The site on this target, a Prochlorococcus protein of the 4-hydroxybenzoyl-CoA thioesterase family, poses a mixed chemical problem. A binder must satisfy the backbone hydrogen bonds of a strand edge and cover the hydrophobic side chains nearby, while accommodating the charged groups among them.

Target sequence: MKKIWKINKVVLPQHSDHAGVMWHGTYFNWLEEGRIDALSKAGINYVDLTNYGFEMPLIETSVKYIKPLLLGEKITIETQFNISKSPKIKIYSKFVNESKNVLTKAEVTLTLINKNNFSIIRNRPDFISNAFLELNG

Starting minibinder, 85 residues: GRKRVDIDDPKKSRELVALFIRIRSDPRVAVYFVKLLPDALFLAKIIYRDGSVAYELYDGLRLVKELTYAEYLDYAADFDEYYDQ

Predicted complex (target, then binder):
Amino acid sequence: MKKIWKINKVVLPQHSDHAGVMWHGTYFNWLEEGRIDALSKAGINYVDLTNYGFEMPLIETSVKYIKPLLLGEKITIETQFNISKSPKIKIYSKFVNESKNVLTKAEVTLTLINKNNFSIIRNRPDFISNAFLELNG
Amino acid sequence: GRKRVDIDDPKKSRELVALFIRIRSDPRVAVYFVKLLPDALFLAKIIYRDGSVAYELYDGLRLVKELTYAEYLDYAADFDEYYDQ
Repeated sequence: MKKIWKINKVVLPQHSDHAGVMWHGTYFNWLEEGRIDALSKAGINYVDLTNYGFEMPLIETSVKYIKPLLLGEKITIETQFNISKSPKIKIYSKFVNESKNVLTKAEVTLTLINKNNFSIIRNRPDFISNAFLELNG
Repeated sequence: GRKRVDIDDPKKSRELVALFIRIRSDPRVAVYFVKLLPDALFLAKIIYRDGSVAYELYDGLRLVKELTYAEYLDYAADFDEYYDQ
């Protein structure tokens, strides 16, 4: 069974417009927080990736907007990884409220690169491969 | 032919985020997909809540071309070939 990584957020006034609906930029920020938290728990601090000469740029996104997120809602961000030998690192996320309703579904694809020459890493170093195995669950 | 462009140019990462935010801000959008192509353009598929579909090619935030489905598939194949090789 694939591992589901979770973080919890609350829609606060700084996340919302005057009508109490979440700002569009907050969606992207929360997706990123979810995957960064999972990476950290799997053994890769994102800063350390950069220090070791790696980056994980976003190369593809797909988002389904099911229902708006509203001021005061408690949201669980669920993140799952599907990582294979492919250089594509596929990440599936859901924003779920306390009532278990799915409000947003997202797919994000990253790739691992050498940050200095921007070439795609097709043979992952062991510390990355080990963390990626943990991410998959 | 097409020139290969490095995908992690910091400018392109910010442009991808900006395009994501723009598409999110359109309340008519139900589902969208954006891909960073080898030539540093963005390939978009947008499914609206009324069920209609648009296929678009972007240079940053600038719409370059509205695509047919067949053209979209050709660009999507280039994306897959580049990243899966």

All structures and binding effects described here are computed, not measured.

At the start, the binder's first strand pairs with target residues I59 to Y65. Its first helix reaches target H24 and F28, and its second helix meets target K88 and I120. Each mutant is built on the incumbent, the best design so far, and compared with it. Residues belong to the binder unless assigned to the target.

## Mutant 1: Y32W

Problem. Y32, in the first strand, pairs with the backbone of target V63 and rests against target V63 and Y65. How should Y32W rank against the incumbent?

Solution. Far below it in predicted binding, so tyrosine stays. The mutant cannot be placed reliably on the target. The larger indole ring may not fit beside the paired strands.

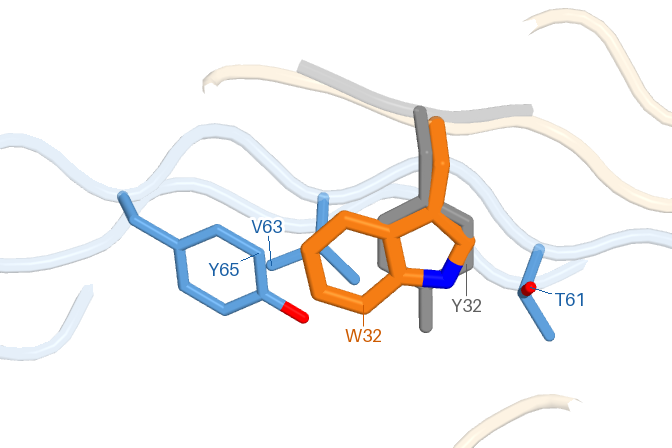
Y32W laid onto the earlier pose near target T61, V63 and Y65, with the old side chain gray, the new one orange and target residues blue. These views use one predicted model apiece and draw its polar contacts as dashes; the text follows the consensus of the predictions, so the two can differ.

## Mutant 2: D6K

Problem. Loop residue D6 lies against target F118. Is there any binding penalty from D6K?

Solution. None; the prediction is a bonus, and D6K is carried forward. K6 still touches target F118 and adds a hydrogen bond to the backbone of target N117. Lysine's longer reach plausibly outweighs contacts lost at D8, A30 and Y32.

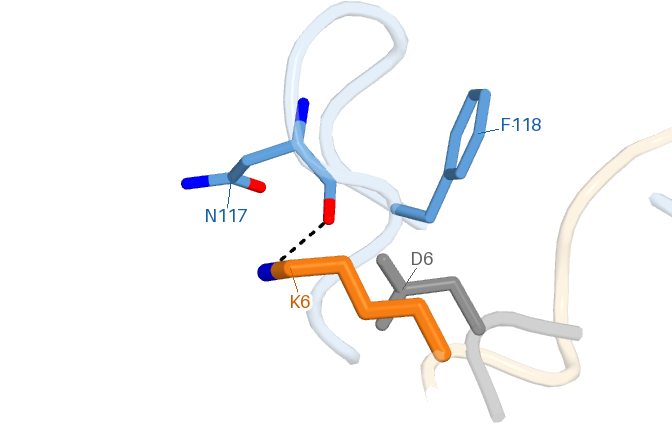
D6K beside target N117 and F118.

## Mutant 3: D80M

Problem. D80, in the second helix, forms a salt bridge with target K88. What binding outcome is expected from D80M?

Solution. Severe impairment is predicted, so D80 stays. No dependable bound arrangement emerges. Methionine cannot balance the lysine's charge, which may leave this helix poorly anchored.

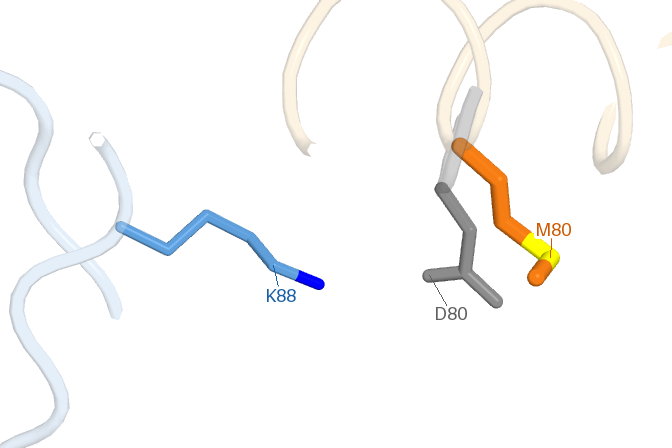
D80M shown with target K88.

## Mutant 4: K6L and L36M

Problem. K6 contacts target N117 and F118, while L36, in the first strand, meets target I59 through both backbone and side chain. True or false: K6L with L36M makes a weaker binder?

Solution. True, as modelled, and neither is kept. L6 has no lasting contact, whereas M36 preserves both interactions with target I59. Losing the lysine's hydrogen bond is a plausible cause, but neighboring contacts also rearrange, and neither mutation is tested alone.

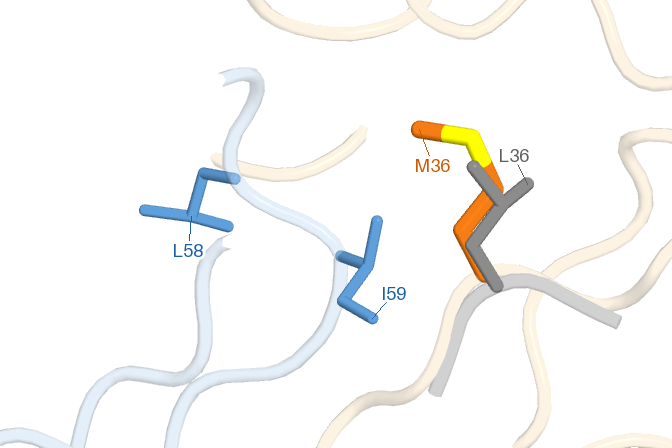
L36M beside target L58 and I59.

## Mutant 5: D9F

Problem. D9, at the start of the first helix, touches target F118. Would D9F tighten or loosen the grip?

Solution. It is predicted to tighten it greatly, and this mutant becomes the incumbent. F9 nestles among target P57, I59, T111, I113, F118 and I120. This largely nonpolar patch probably rewards burying a phenyl ring, whereas a carboxylate is costly to strip of water.

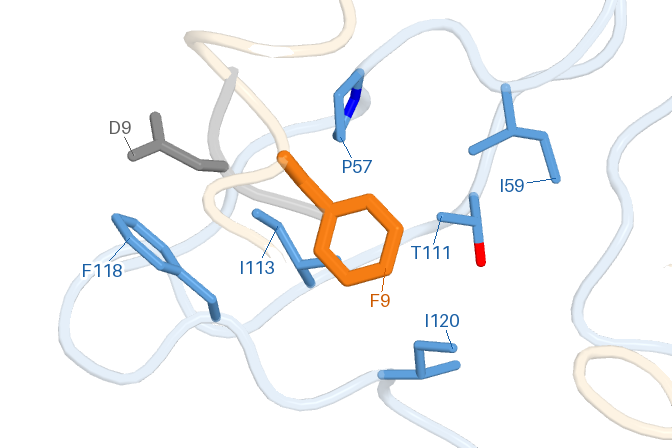
D9F with target P57, I59, T111, I113, F118 and I120.

## Mutant 6: S13F

Problem. S13, in the first helix, sits against target P57 and L58 and hydrogen-bonds to the latter's backbone. Where should S13F rank?

Solution. Far below the incumbent in computed binding, so serine stays. F13 finds no stable contact, and F9 loses touch with target I59 and T111. The space seems to suit a small hydroxyl-bearing residue and to lack room for a ring.

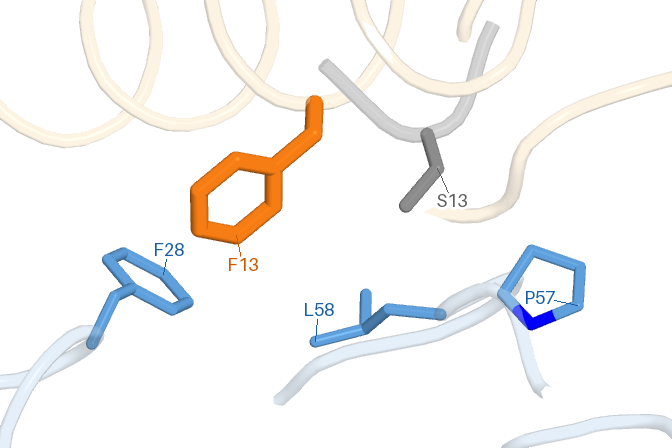
S13F with target F28, P57 and L58.

## Mutant 7: D80S

Problem. D80 still pairs its charge with target K88. Does D80S carry a binding penalty?

Solution. Yes, a penalty is predicted, and aspartate stays. S80 only grazes target K88, K35 loses its salt bridge to target E60, and F79 leaves target I59 and E60. Since serine and methionine both fall short, the negative charge probably matters.

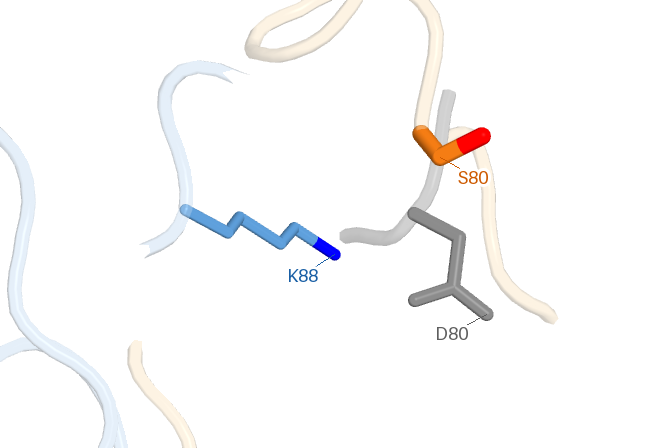
D80S beside target K88.

## Mutant 8: R24G and F33N

Problem. R24, in the first helix, leans on target H24 and Y65; F33, in the first strand, lies against target S62. What is expected from R24G with F33N?

Solution. Binding is predicted to improve, and both join the incumbent. The G24 backbone hydrogen-bonds to target H24, while N33 bonds to target E60, S62 and the T61 backbone. A30 and Y32 also gain hydrogen bonds to target Y65. An amide may suit this polar stretch better than a ring, and removing arginine may let the strands settle, but the credit cannot be divided.

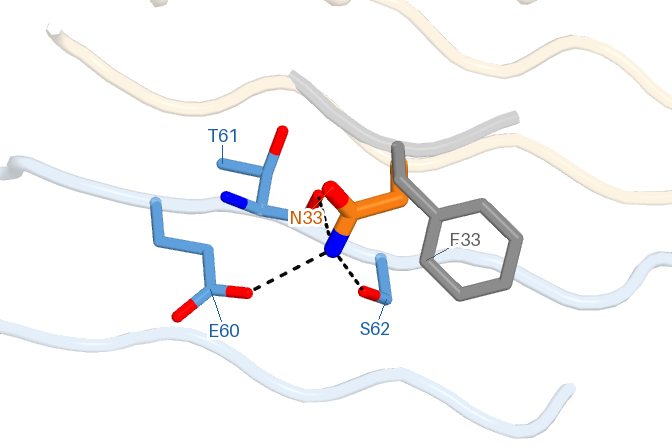
F33N with target E60, T61 and S62.

## Mutant 9: Y32F

Problem. Y32 now hydrogen-bonds to target Y65, in addition to its packing and strand pairing. True or false: Y32F weakens binding?

Solution. False; predicted binding barely shifts, and the incumbent stands. F32 retains the backbone bond to target V63 and the packing against target V63 and Y65. The lost hydrogen bond apparently contributes little.

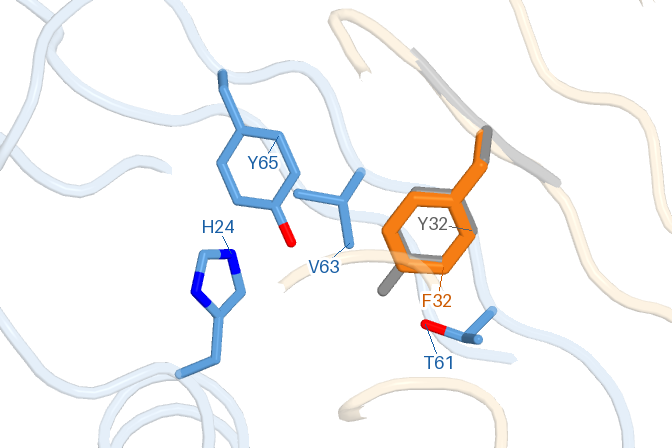
Y32F with target H24, T61, V63 and Y65.

## Mutant 10: D8V

Problem. Loop residue D8 rests on target F118. Would D8V tighten or loosen the grip?

Solution. Neither, by prediction, so D8 stays. V8 touches the same ring, while S13 loses its packing against target L58. Valine reaches no new partner, which may be why its hydrophobicity brings no gain.

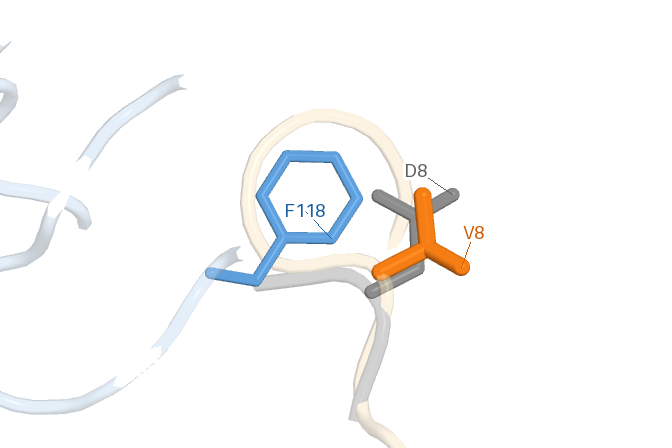
D8V beside target F118.

## Mutant 11: L16V and L36R

Problem. L16, in the first helix, covers target L58, I59, E60 and T61, and L36 pairs with and touches target I59. How should L16V with L36R rank?

Solution. Far below the incumbent in modelled binding; both are dropped. The binder shifts, V16 meets target Y65, R36 holds no consistent contact, and F9 loses target I59, F118 and I120. Shortening one leucine and charging the other probably disrupts the hydrophobic center of the interface, though either could dominate.

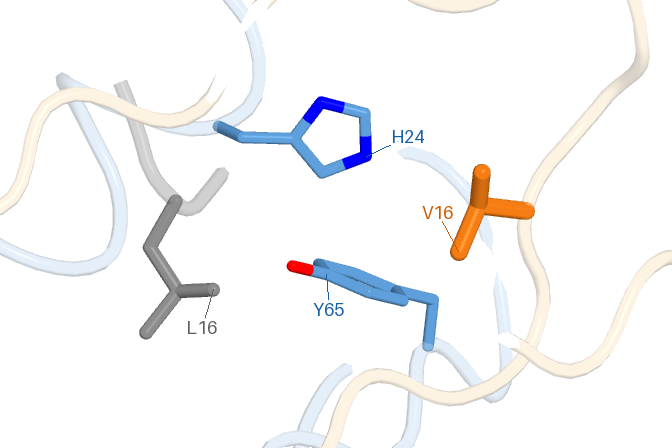
L16V near target H24 and Y65, with the old binder laid onto the new pose.

## Mutant 12: D84S

Problem. D84, ending the second helix, hydrogen-bonds to target S86 and forms a salt bridge with target K88. Any binding penalty from D84S?

Solution. None is predicted, and no bonus either, so D84 stays. Both interactions vanish, and the S84 backbone takes over from Q85 in bonding to target R122. D80 may be a sufficient partner for target K88.

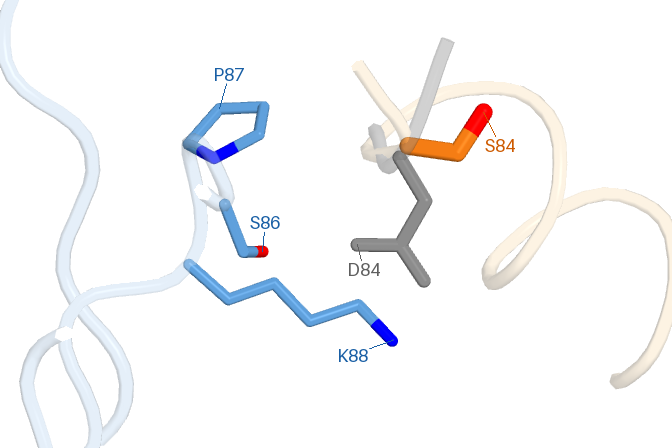
D84S with target S86, P87 and K88.

## Mutant 13: F20W

Problem. F20, in the first helix, contacts target H24, F28, T61 and V63. What outcome is expected from F20W?

Solution. Predicted binding is comparable, and F20 stays. W20 hydrogen-bonds to target H24 and fits against target F28, L31, T61 and V63. There seems to be room for a larger ring, but the contacts do not explain why it gains nothing.

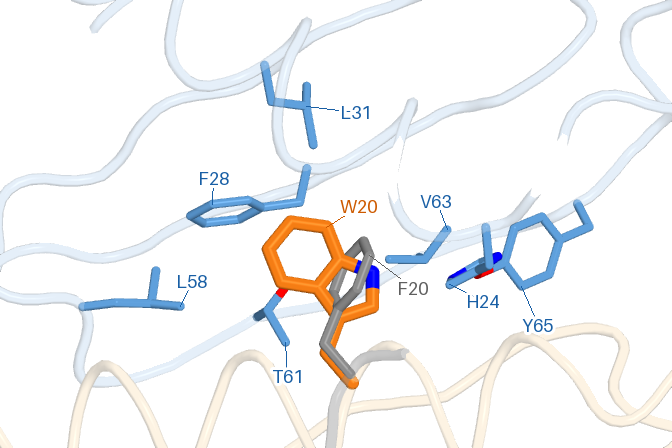
F20W with target H24, F28, L31, L58, T61, V63 and Y65.

## Mutant 14: F79Y

Problem. F79, in the second helix, lies across target I59, E60 and K88. True or false: F79Y makes a weaker binder?

Solution. False; computed binding hardly moves, and F79 stays. Y79 adds a hydrogen bond to target E60 and still touches target K88, but leaves target I59. The polar gain and nonpolar loss may cancel.

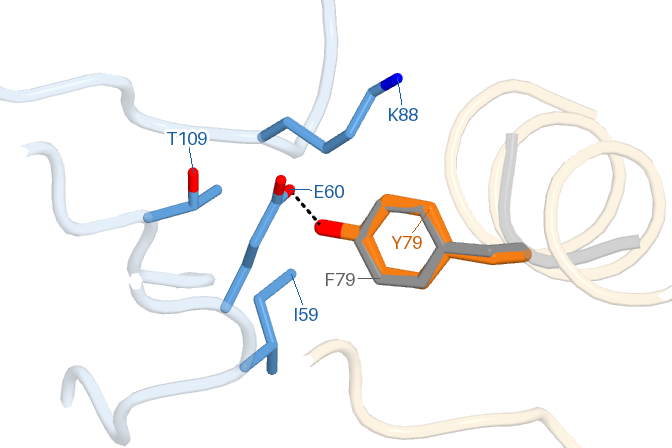
F79Y with target I59, E60, K88 and T109.

## Mutant 15: V29K and Y32A

Problem. Loop residue V29 just brushes target Y65, while Y32 packs against and bonds to target V63 and Y65. Would V29K with Y32A tighten or loosen the grip?

Solution. Neither is expected, and the incumbent stands. K29 remains peripheral, A32 keeps only the backbone bond to target V63, and N33 loses hydrogen bonds to target T61 and S62. Unless the lysine compensates, position 32 seems to depend more on its backbone than its ring.

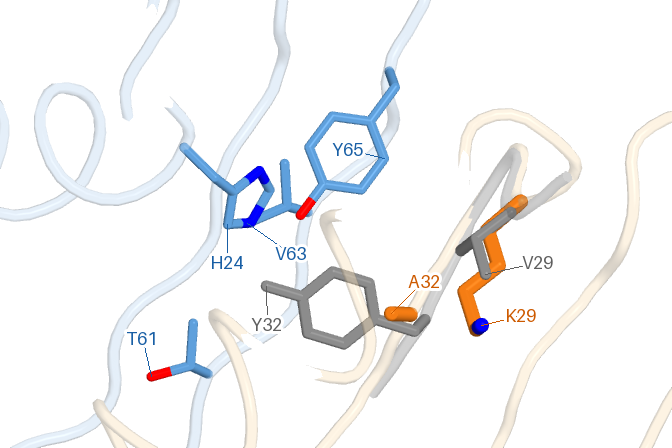
Y32A and V29K with target H24, T61, V63 and Y65.

## Mutant 16: D8E

Problem. D8 has only target F118 as a partner. How should D8E rank against the incumbent?

Solution. Level with it in predicted binding, so D8 stays. E8 keeps that contact, while L16 loses target T61. With aspartate, valine and glutamate alike, this loop position appears permissive.

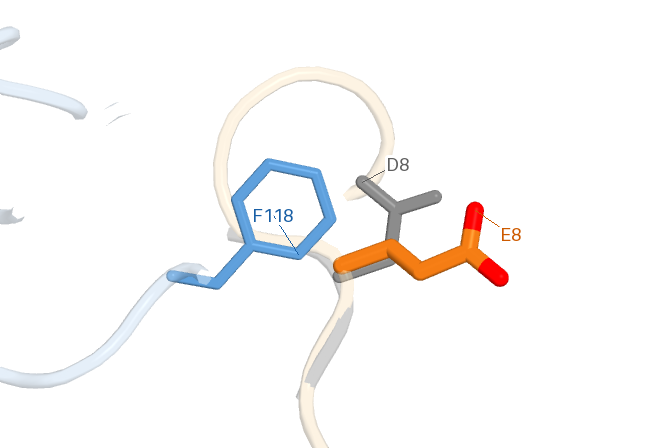
D8E beside target F118.

## Mutant 17: D84N

Problem. The D84 carboxylate engages target S86 and K88. Is there a penalty for making it a neutral amide, D84N?

Solution. Neither penalty nor bonus is computed, and the incumbent stands. N84 only skims target S86, P87 and K88. Water may compete well for polar groups at this helix end, making the lost bonds cheap.

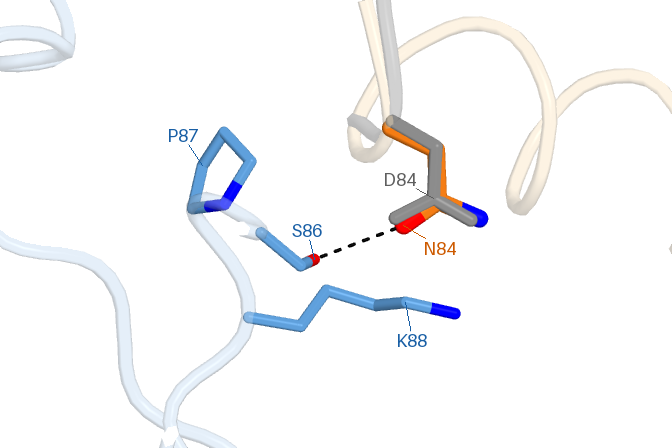
D84N with target S86, P87 and K88.

## Mutant 18: D84T

Problem. D84T replaces the same partner of target S86 and K88 with a branched, uncharged residue. What binding outcome is expected?

Solution. The prediction is comparable binding, so D84 stays. T84 makes only glancing contact with target P87. Taken with serine and asparagine, this suggests that the salt bridge here is dispensable.

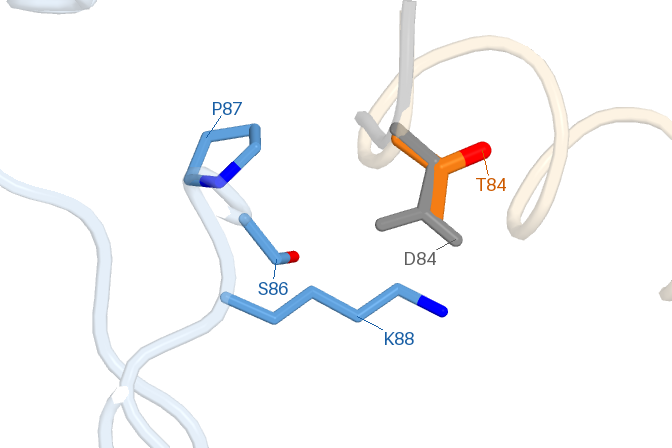
D84T with target S86, P87 and K88.

## Mutant 19: K35E

Problem. K35, in the first strand, lies along target E60 and forms a salt bridge with it. True or false: K35E weakens binding?

Solution. False; modelled binding barely changes, and K35 stays. E35 still rests against target E60 despite their like charges. N33 loses its hydrogen bond to target S62 as the Y32 backbone gains one. The contacts do not explain this tolerance, though solvent may screen the repulsion.

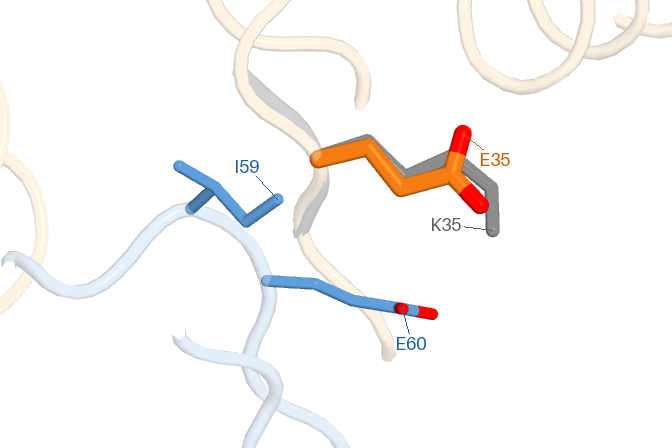
K35E beside target I59 and E60.

## What the target wants

The best design is mutant 8, which carries D6K, D9F, R24G and F33N. It is predicted to bind far better than the start, with a confidently modelled interface.

Final sequence: GRKRVKIDFPKKSRELVALFIRIGSDPRVAVYNVKLLPDALFLAKIIYRDGSVAYELYDGLRLVKELTYAEYLDYAADFDEYYDQ

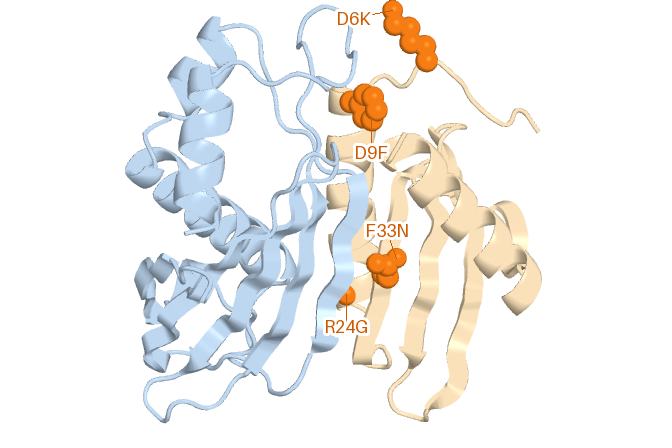
The final complex, with the target pale blue, the binder pale orange and side chains that differ from the start as orange spheres.

The predictions favor a strand whose backbone, at positions 30, 32, 34 and 36, pairs with target Y65, V63, T61 and I59, supported by hydrophobic packing. The clearest gain comes from phenylalanine at 9, in the patch around target I113 and F118. Leucines at 16 and 36 and either phenylalanine or tryptophan at 20 continue that nonpolar surface.

Among polar residues, they favor a small hydrogen-bonding serine at 13 and aspartate at 80, facing target K88. Glycine at 24 and asparagine at 33 are favored as a pair. Lysine at 6 helps when introduced, although its contacts do not persist in the final model. Positions 8, 35, 79 and 84 tolerate the mutations tried, so a modelled salt bridge need not be an important one.

The predictions argue against tryptophan at 32, a bulky ring at 13, removing the charge at 80, and combining leucine at 6 with methionine at 36 or valine at 16 with arginine at 36.